The starting design is a nanobody of 124 residues, modelled against a largely helical surface of a Bacillota protein annotated as Bacteriocin-protection, YdeI or OmpD-Associated.

Target sequence: MLDAEDKRGLPLGFGMALAQNTEALNHFGSLTKEQQQRVIDRTKTIRSKSEMKQYIAQLAQNPSAFY

Starting sequence: QVQLQESGGGLVQAGGSLRLSCAASGRTSDIFVMGWFRQAPGKEREFVATVNLIDGTTVYADFVKGRFTLSRDNAKNMVYLQMNSLKPEDTAVYYCGALSAFRDGGLQVIDIYWGQGTQVTVSS

Computed backbone of the complex, before any changes:
Amino acid sequence: MLDAEDKRGLPLGFGMALAQNTEALNHFGSLTKEQQQRVIDRTKTIRSKSEMKQYIAQLAQNPSAFY
Amino acid sequence: QVQLQESGGGLVQAGGSLRLSCAASGRTSDIFVMGWFRQAPGKEREFVATVNLIDGTTVYADFVKGRFTLSRDNAKNMVYLQMNSLKPEDTAVYYCGALSAFRDGGLQVIDIYWGQGTQVTVSS
Repeated sequence: MLDAEDKRGLPLGFGMALAQNTEALNHFGSLTKEQQQRVIDRTKTIRSKSEMKQYIAQLAQNPSAFY
Repeated sequence: QVQLQESGGGLVQAGGSLRLSCAASGRTSDIFVMGWFRQAPGKEREFVATVNLIDGTTVYADFVKGRFTLSRDNAKNMVYLQMNSLKPEDTAVYYCGALSAFRDGGLQVIDIYWGQGTQVTVSS
């Protein structure tokens, strides 16, 4: 079982959605840890995997809007 | 902290098959997503297949169209990509990728790891 402590603050679909959108993944990887934390924090209000996919697509298209 | 090592690439004729392997070592208990990506010359790296290591959900890119199958061996921290019906446009460097997540103090840390890549060349 590959659970990390405090994964409850990281919605289940975030990692998969990020991995499936290579543009978003590359952008996320280029962020500072502080910036990455802001992206993660905004996922806490997302209620569905479909909504998560839309958020990740927006991250890829408009990266500065999430900084 | 996590090392990924790909193997299984090579030269194959169109219609042929290859099986790629990725071994994860090091601090692997925090890995929650693994997958395969590829990068052809002059193109950006693109997702091929990914698996959620917690629930086993597997997703493939649309261009795969049933030709590739991702499988895994959690006990050995291995993922595999069986590639069938290969086409010249599948020619690329194939990378294993992994996402890990853990908490460090009050911060949620997400790290992205890449292997060195393994060349797949499909000739006509």

Numbering is sequential along each chain and follows no antibody scheme. In the binder's CDR3, I110 rests against target L10, F14, F28 and I40, Q108 hydrogen-bonds to target G9 and Q37, and D111 pairs with target K33. CDR1 and CDR2 gather around target G15 and M16, while framework residues F37, R45, F47 and W114 cover target A19, Q20, T22 and L25.

All structures, and all verdicts on whether a swap strengthens, weakens or maintains binding, come from computation rather than experiment. Each candidate is compared with its parent, the best design so far.

## Candidate 1

N52S, A101Y and V109T alter a CDR2 contact with target M16 and two CDR3 residues that graze target L10 and K33. Together they are predicted to be helpful, and the candidate becomes the parent. Y101 lies against target L10 and P11 and hydrogen-bonds to the G9 backbone, T109 settles against K33, and S52 keeps M16. The tyrosine plausibly fills unused space, though no swap is isolated.

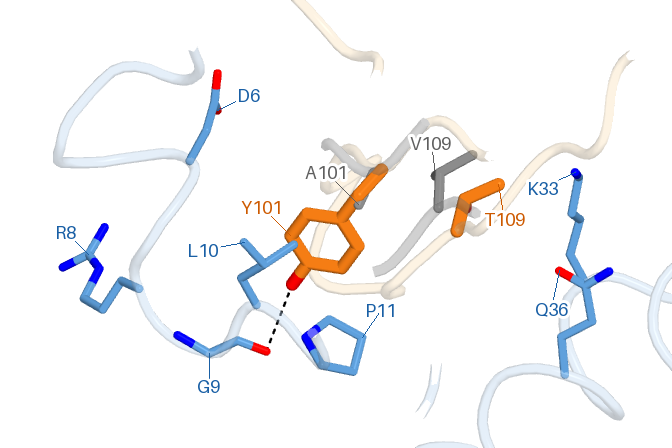
A101Y and V109T near target G9, L10, P11 and K33, with old side chains gray, new ones orange and target residues blue. Dashes in these pictures mark polar contacts in a single prediction; a bond that most other predictions lack is treated as absent in the text.

## Candidate 2

In CDR1, S29N replaces a serine brushing target M1 and L2, and D30S removes an acid near target D6. The pair is predicted to be harmless, and the parent stays. Both new residues make only glancing contact, so any relief of repulsion apparently adds little.

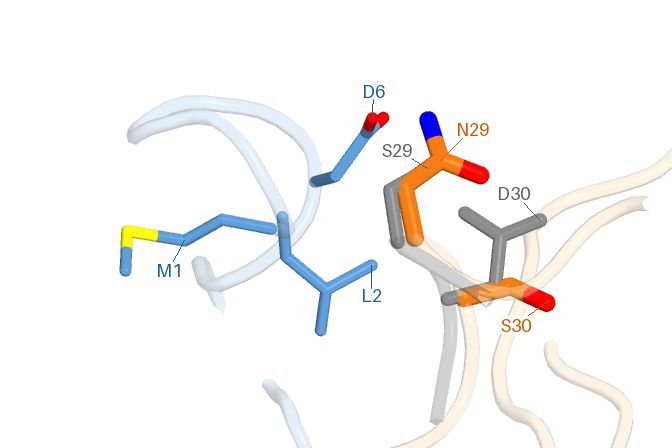
S29N and D30S beside target M1, L2 and D6.

## Candidate 3

L107D and I110E put acids where CDR3 meets target Q37 and the cluster of P11, F14, F28 and I40, respectively. This is predicted to be very harmful. No reliable pose emerges, but burying a carboxylate among nonpolar side chains is a likely cause.

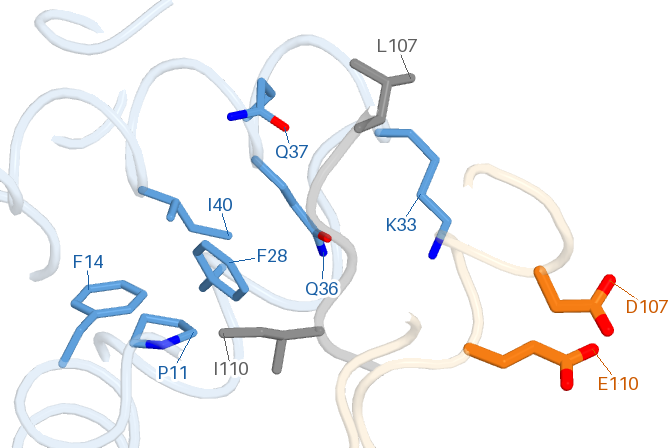
I110E and L107D laid onto the parent's pose, near target P11, F14, F28, Q37 and I40.

## Candidate 4

S29W and V51L enlarge residues that skim the target's N-terminus and M16, while I54M changes a contact with target L10 and L12. The set is predicted to be harmless and is not kept. W29 reaches target M1 and M54 retains both leucines, suggesting that methionine can stand in for isoleucine.

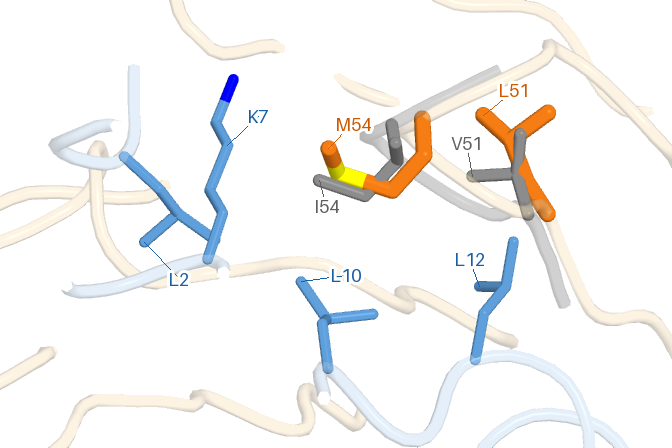
I54M and V51L with target L10 and L12.

## Candidate 5

S29T alters the same peripheral serine, and F32L replaces a CDR1 ring lying on target L10, L12 and G15. The predicted effect is harmful. T29 has no lasting contact, L32 only grazes the target, and binder I54 and Y101 lose contacts too. The ring probably supports packing across this target loop.

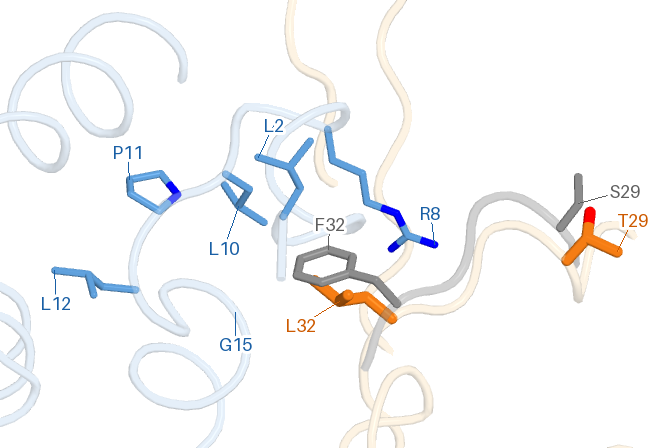
F32L and S29T with target L2, L10, L12 and G15.

## Candidate 6

I54Y, Y101N and L107Y change the binder's contacts with target L10 and L12, G9 through P11, and Q37, respectively. The combination is predicted to be harmful. Y107 adds target K33 and E34, but Y54 leaves the leucines and N101 keeps only L10. Losses on the loop seem to outweigh gains on the helix.

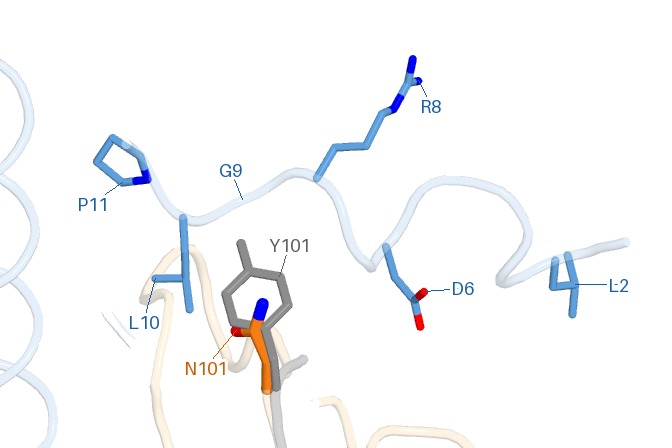
Y101N beside target G9, L10 and P11.

## Candidate 7

Y101A and T109V restore the starting residues opposite target G9 through P11 and K33. Reverting is predicted to be harmful. V109 still meets K33, whereas A101 loses the hydrogen bond and most of the packing. Because S52 remains, the reverted pair evidently contributes to the first candidate's gain.

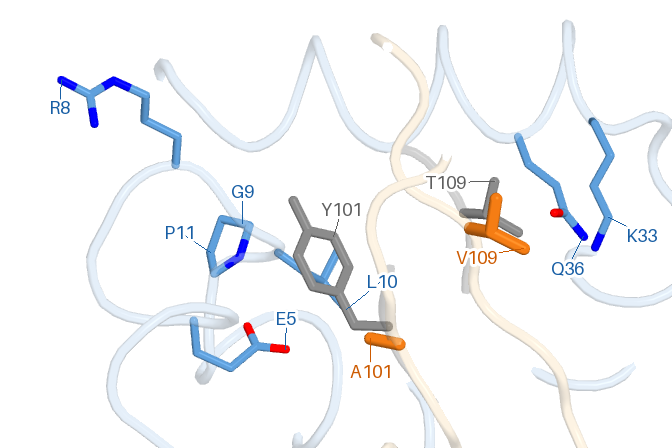
Y101A and T109V near target G9, L10, P11 and K33.

## Candidate 8

D55G removes a CDR2 side chain that brushes target L12, and Y101G removes the ring on target G9 through P11. These swaps are predicted to be harmless, leaving the parent in place. Neither glycine holds a contact, but the binder shifts, bringing its F102 onto target L12 and its L107 onto target P11. That rearrangement may compensate for the tyrosine.

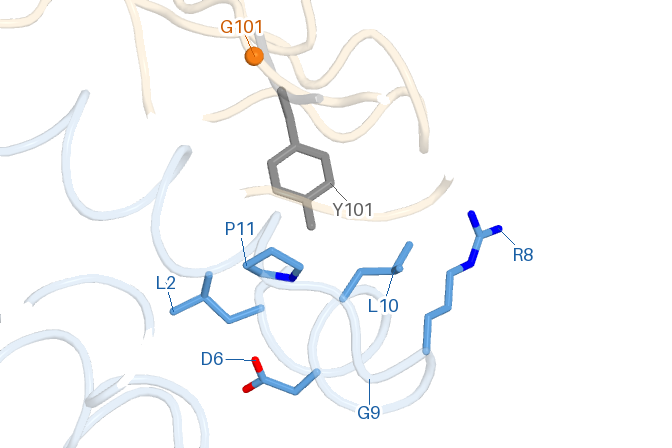
Y101G beside target G9, L10 and P11.

## Candidate 9

S29R lengthens the serine near target M1 and L2, and F102Y modifies a CDR3 residue with no consistent partner. Predicted to be helpful, both swaps enter the parent. R29 forms a salt bridge with target D6, Y102 grazes target K33, and binder D104 replaces D111 as that lysine's partner. Positive charge probably suits the target's acidic N-terminal segment, though Y102 may contribute.

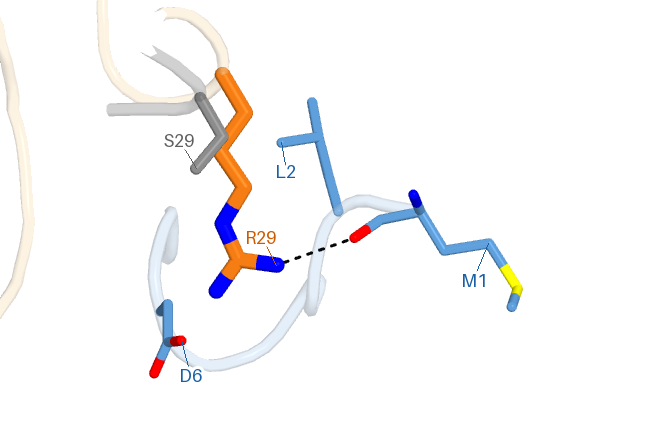
S29R beside target M1, L2 and D6.

## Candidate 10

V33I enlarges a CDR1 contact with target M16, while I54A trims the residue on target L10 and L12. The exchange is predicted to be harmless and is not adopted. I33 adds target L12 and G15, and A54 keeps only L12, so gain and loss may cancel.

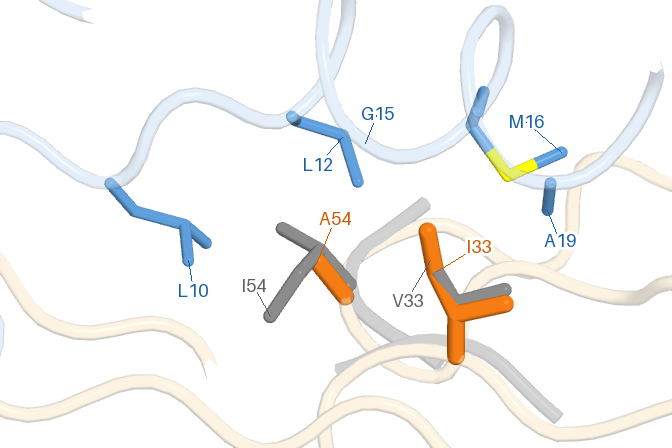
V33I and I54A near target L10, L12, G15 and M16.

## Candidate 11

L99I and I112N alter two CDR3 residues on target L25, the first also touching G15. The result is predicted to be strongly harmful. Both still reach L25, but I99 trades G15 for A19, and the binder's F37 and R45 lose target L25 and T22. Disturbed packing beside the framework is a possible cause.

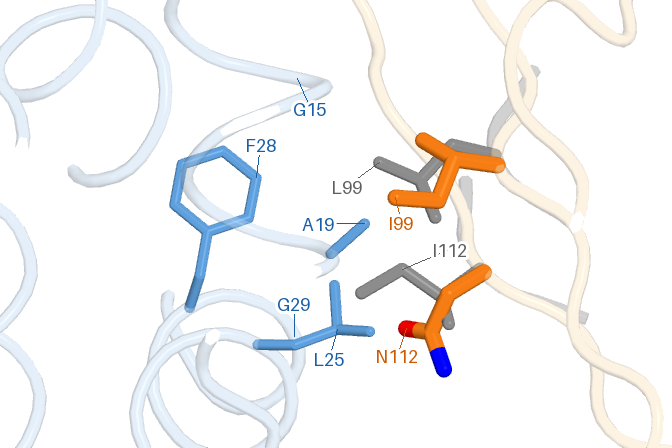
L99I and I112N near target G15, A19 and L25.

## Candidate 12

F32V shrinks the ring on target L10, L12 and G15, while V33L and S52W enlarge two neighbors of target M16. This set is predicted to be severely harmful. L33 and W52 gain contacts, but V32 merely skims target R8 and binder I54 loses both leucines. As with F32L, losing the ring probably matters, and tryptophan may add crowding.

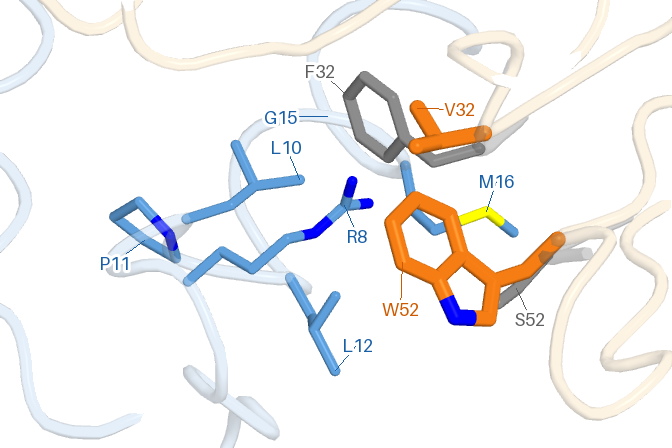
S52W and F32V near target L10, L12, G15 and M16.

## Candidate 13

D30R reverses a charge that now lacks a stable partner. Q108R replaces a glutamine that hydrogen-bonds to target G9, Q37 and K44 and rests on I40. The pair is predicted to be helpful and is carried forward. R30 meets target L2 and pairs with D6, while R108 keeps its backbone bond to Q37 and joins binder R103 in salt bridges to target E5. Charge complementarity likely outweighs the lost hydrogen bonds.

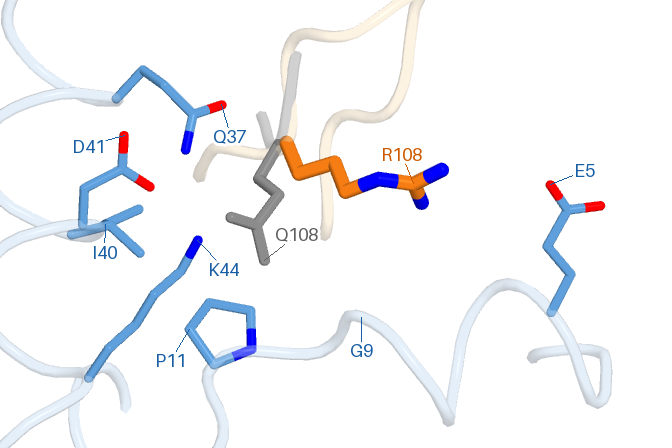
Q108R among target E5, G9, Q37, I40 and K44.

## Candidate 14

R29K changes a residue hydrogen-bonded to target M1, and I112S shortens one on target L25. The swaps are predicted to be harmless, and the parent stands. K29 preserves the charge and the backbone bond, while S112 nearly loses L25. This tolerance suggests that candidate 11 suffers from L99I, asparagine specifically, or their combination.

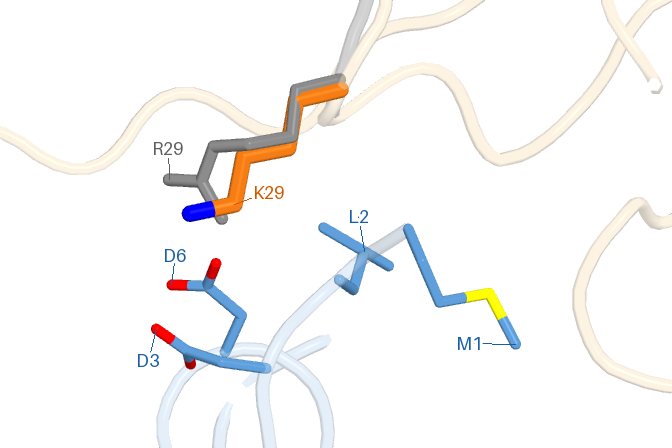
R29K beside target M1, L2, D3 and D6.

## Candidate 15

I54R places a charge by target L10 and L12. T109S removes a methyl group from a residue now touching target K33, Q36, Q37 and I40. Together they are predicted to be harmful. R54 keeps only L12, S109 keeps only Q36, and binder R30 loses its salt bridge. Since alanine is tolerated at 54, the new charge or thinner packing at 109 is a likelier cause than losing L10.

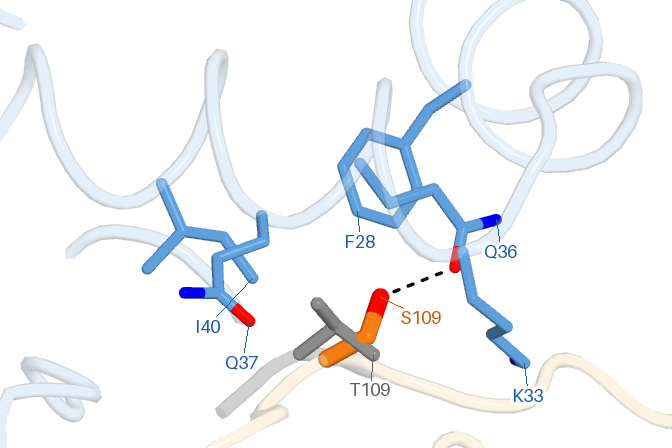
T109S near target K33, Q36, Q37 and I40.

## Candidate 16

I54W and T109H revisit those positions, alongside Y101D at the ring spanning target L2, D6 and G9 through P11. The predicted effect is very harmful. W54 moves to target E5, H109 retains only K33, and D101 just brushes R8. Unlike glycine, aspartate at 101 may be repelled by the acidic segment, compounding the lost packing.

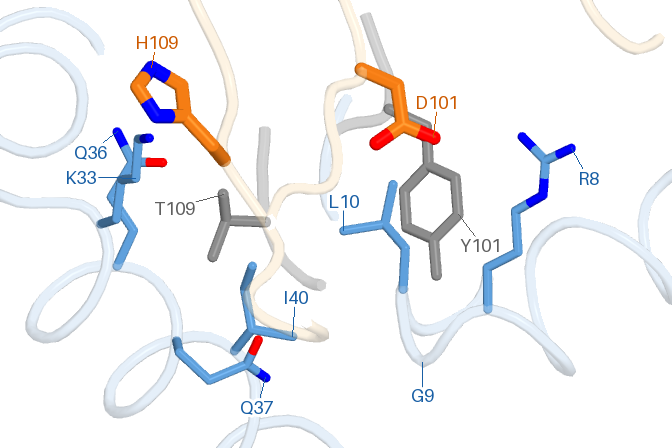
Y101D and T109H near target R8, G9, L10, K33 and Q36.

## Candidate 17

S52N restores asparagine against target M16, and D55P puts proline at a faint contact with target L12. This is predicted to be harmful. N52 keeps M16, P55 makes no regular contact, and the intervening I54 leaves target L10 and L12. Either swap could be reshaping CDR2.

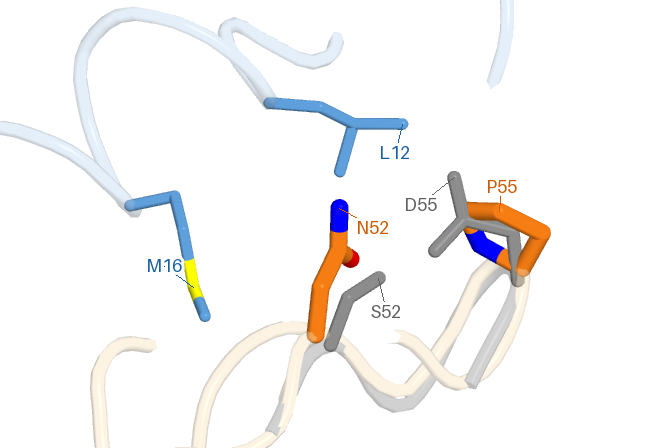
S52N and D55P beside target L12 and M16.

## Candidate 18

R103K changes an arginine paired with target E5 and D6, and T109D puts an acid against target K33, Q36, Q37 and I40. The two are predicted to be highly harmful. K103 exchanges its salt bridges for a hydrogen bond to the target's R8 backbone, and D109 holds only K33. Both losses plausibly count.

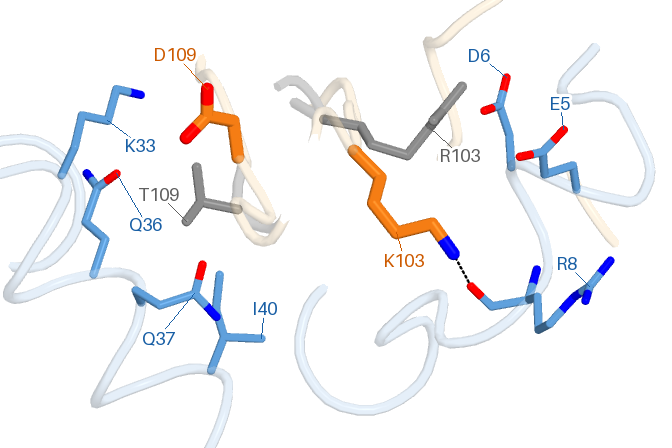
T109D and R103K with target E5, D6, R8, K33 and Q36.

## Candidate 19

V33A trims a contact with target M16, and T50D charges a CDR2 residue lightly touching target M16, A19 and Q20. The pairing is predicted to be very harmful. Without a dependable pose, contacts cannot explain this, though reduced packing and a partly buried acid are reasonable suspects.

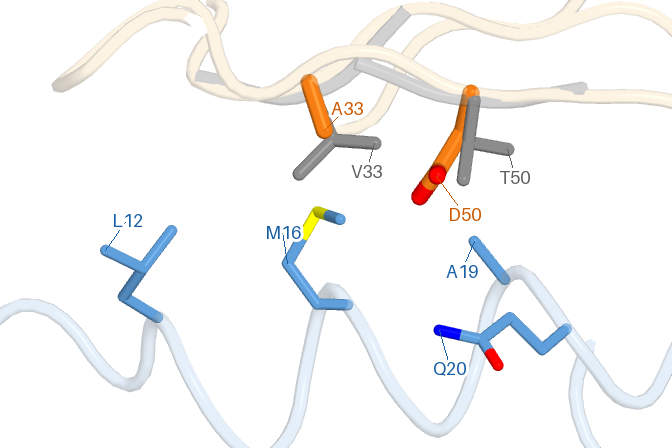
T50D and V33A laid onto the parent's pose, near target M16, A19 and Q20.

## The resulting design

Candidate 13 is the best overall and is predicted to bind far better than the start. It carries S29R, D30R, N52S, A101Y, F102Y, Q108R and V109T.

Final sequence: QVQLQESGGGLVQAGGSLRLSCAASGRTRRIFVMGWFRQAPGKEREFVATVSLIDGTTVYADFVKGRFTLSRDNAKNMVYLQMNSLKPEDTAVYYCGALSYYRDGGLRTIDIYWGQGTQVTVSS

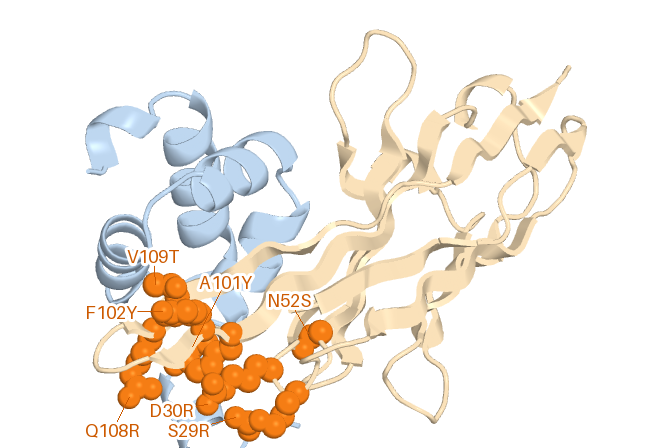
The whole final complex, with the target pale blue, the binder pale orange and side chains that differ from the start as orange spheres.

The predictions favor a nonpolar center with a positively charged edge. Binder F32 supplies a ring for target L10, L12 and G15, and binder I110 a hydrophobic side chain for target P11, F14, F28 and I40. Binder V33, S52, L99 and the framework cover the target from G15 to L25. At the edge, binder R30, R103 and R108 pair with target E5 and D6, and either arginine or lysine serves at position 29.

Tyrosine is favored at binder position 101 for packing and a hydrogen bond, although a shifted pose can do without it, and threonine at 109 offers the same combination around target Q36. Positions 54 and 112 accept some smaller residues. Because the swaps come in groups, individual blame is uncertain, but the predictions argue against shrinking F32, placing large aromatics or arginine at 54, and introducing acids at binder positions 50, 101, 107, 109 or 110.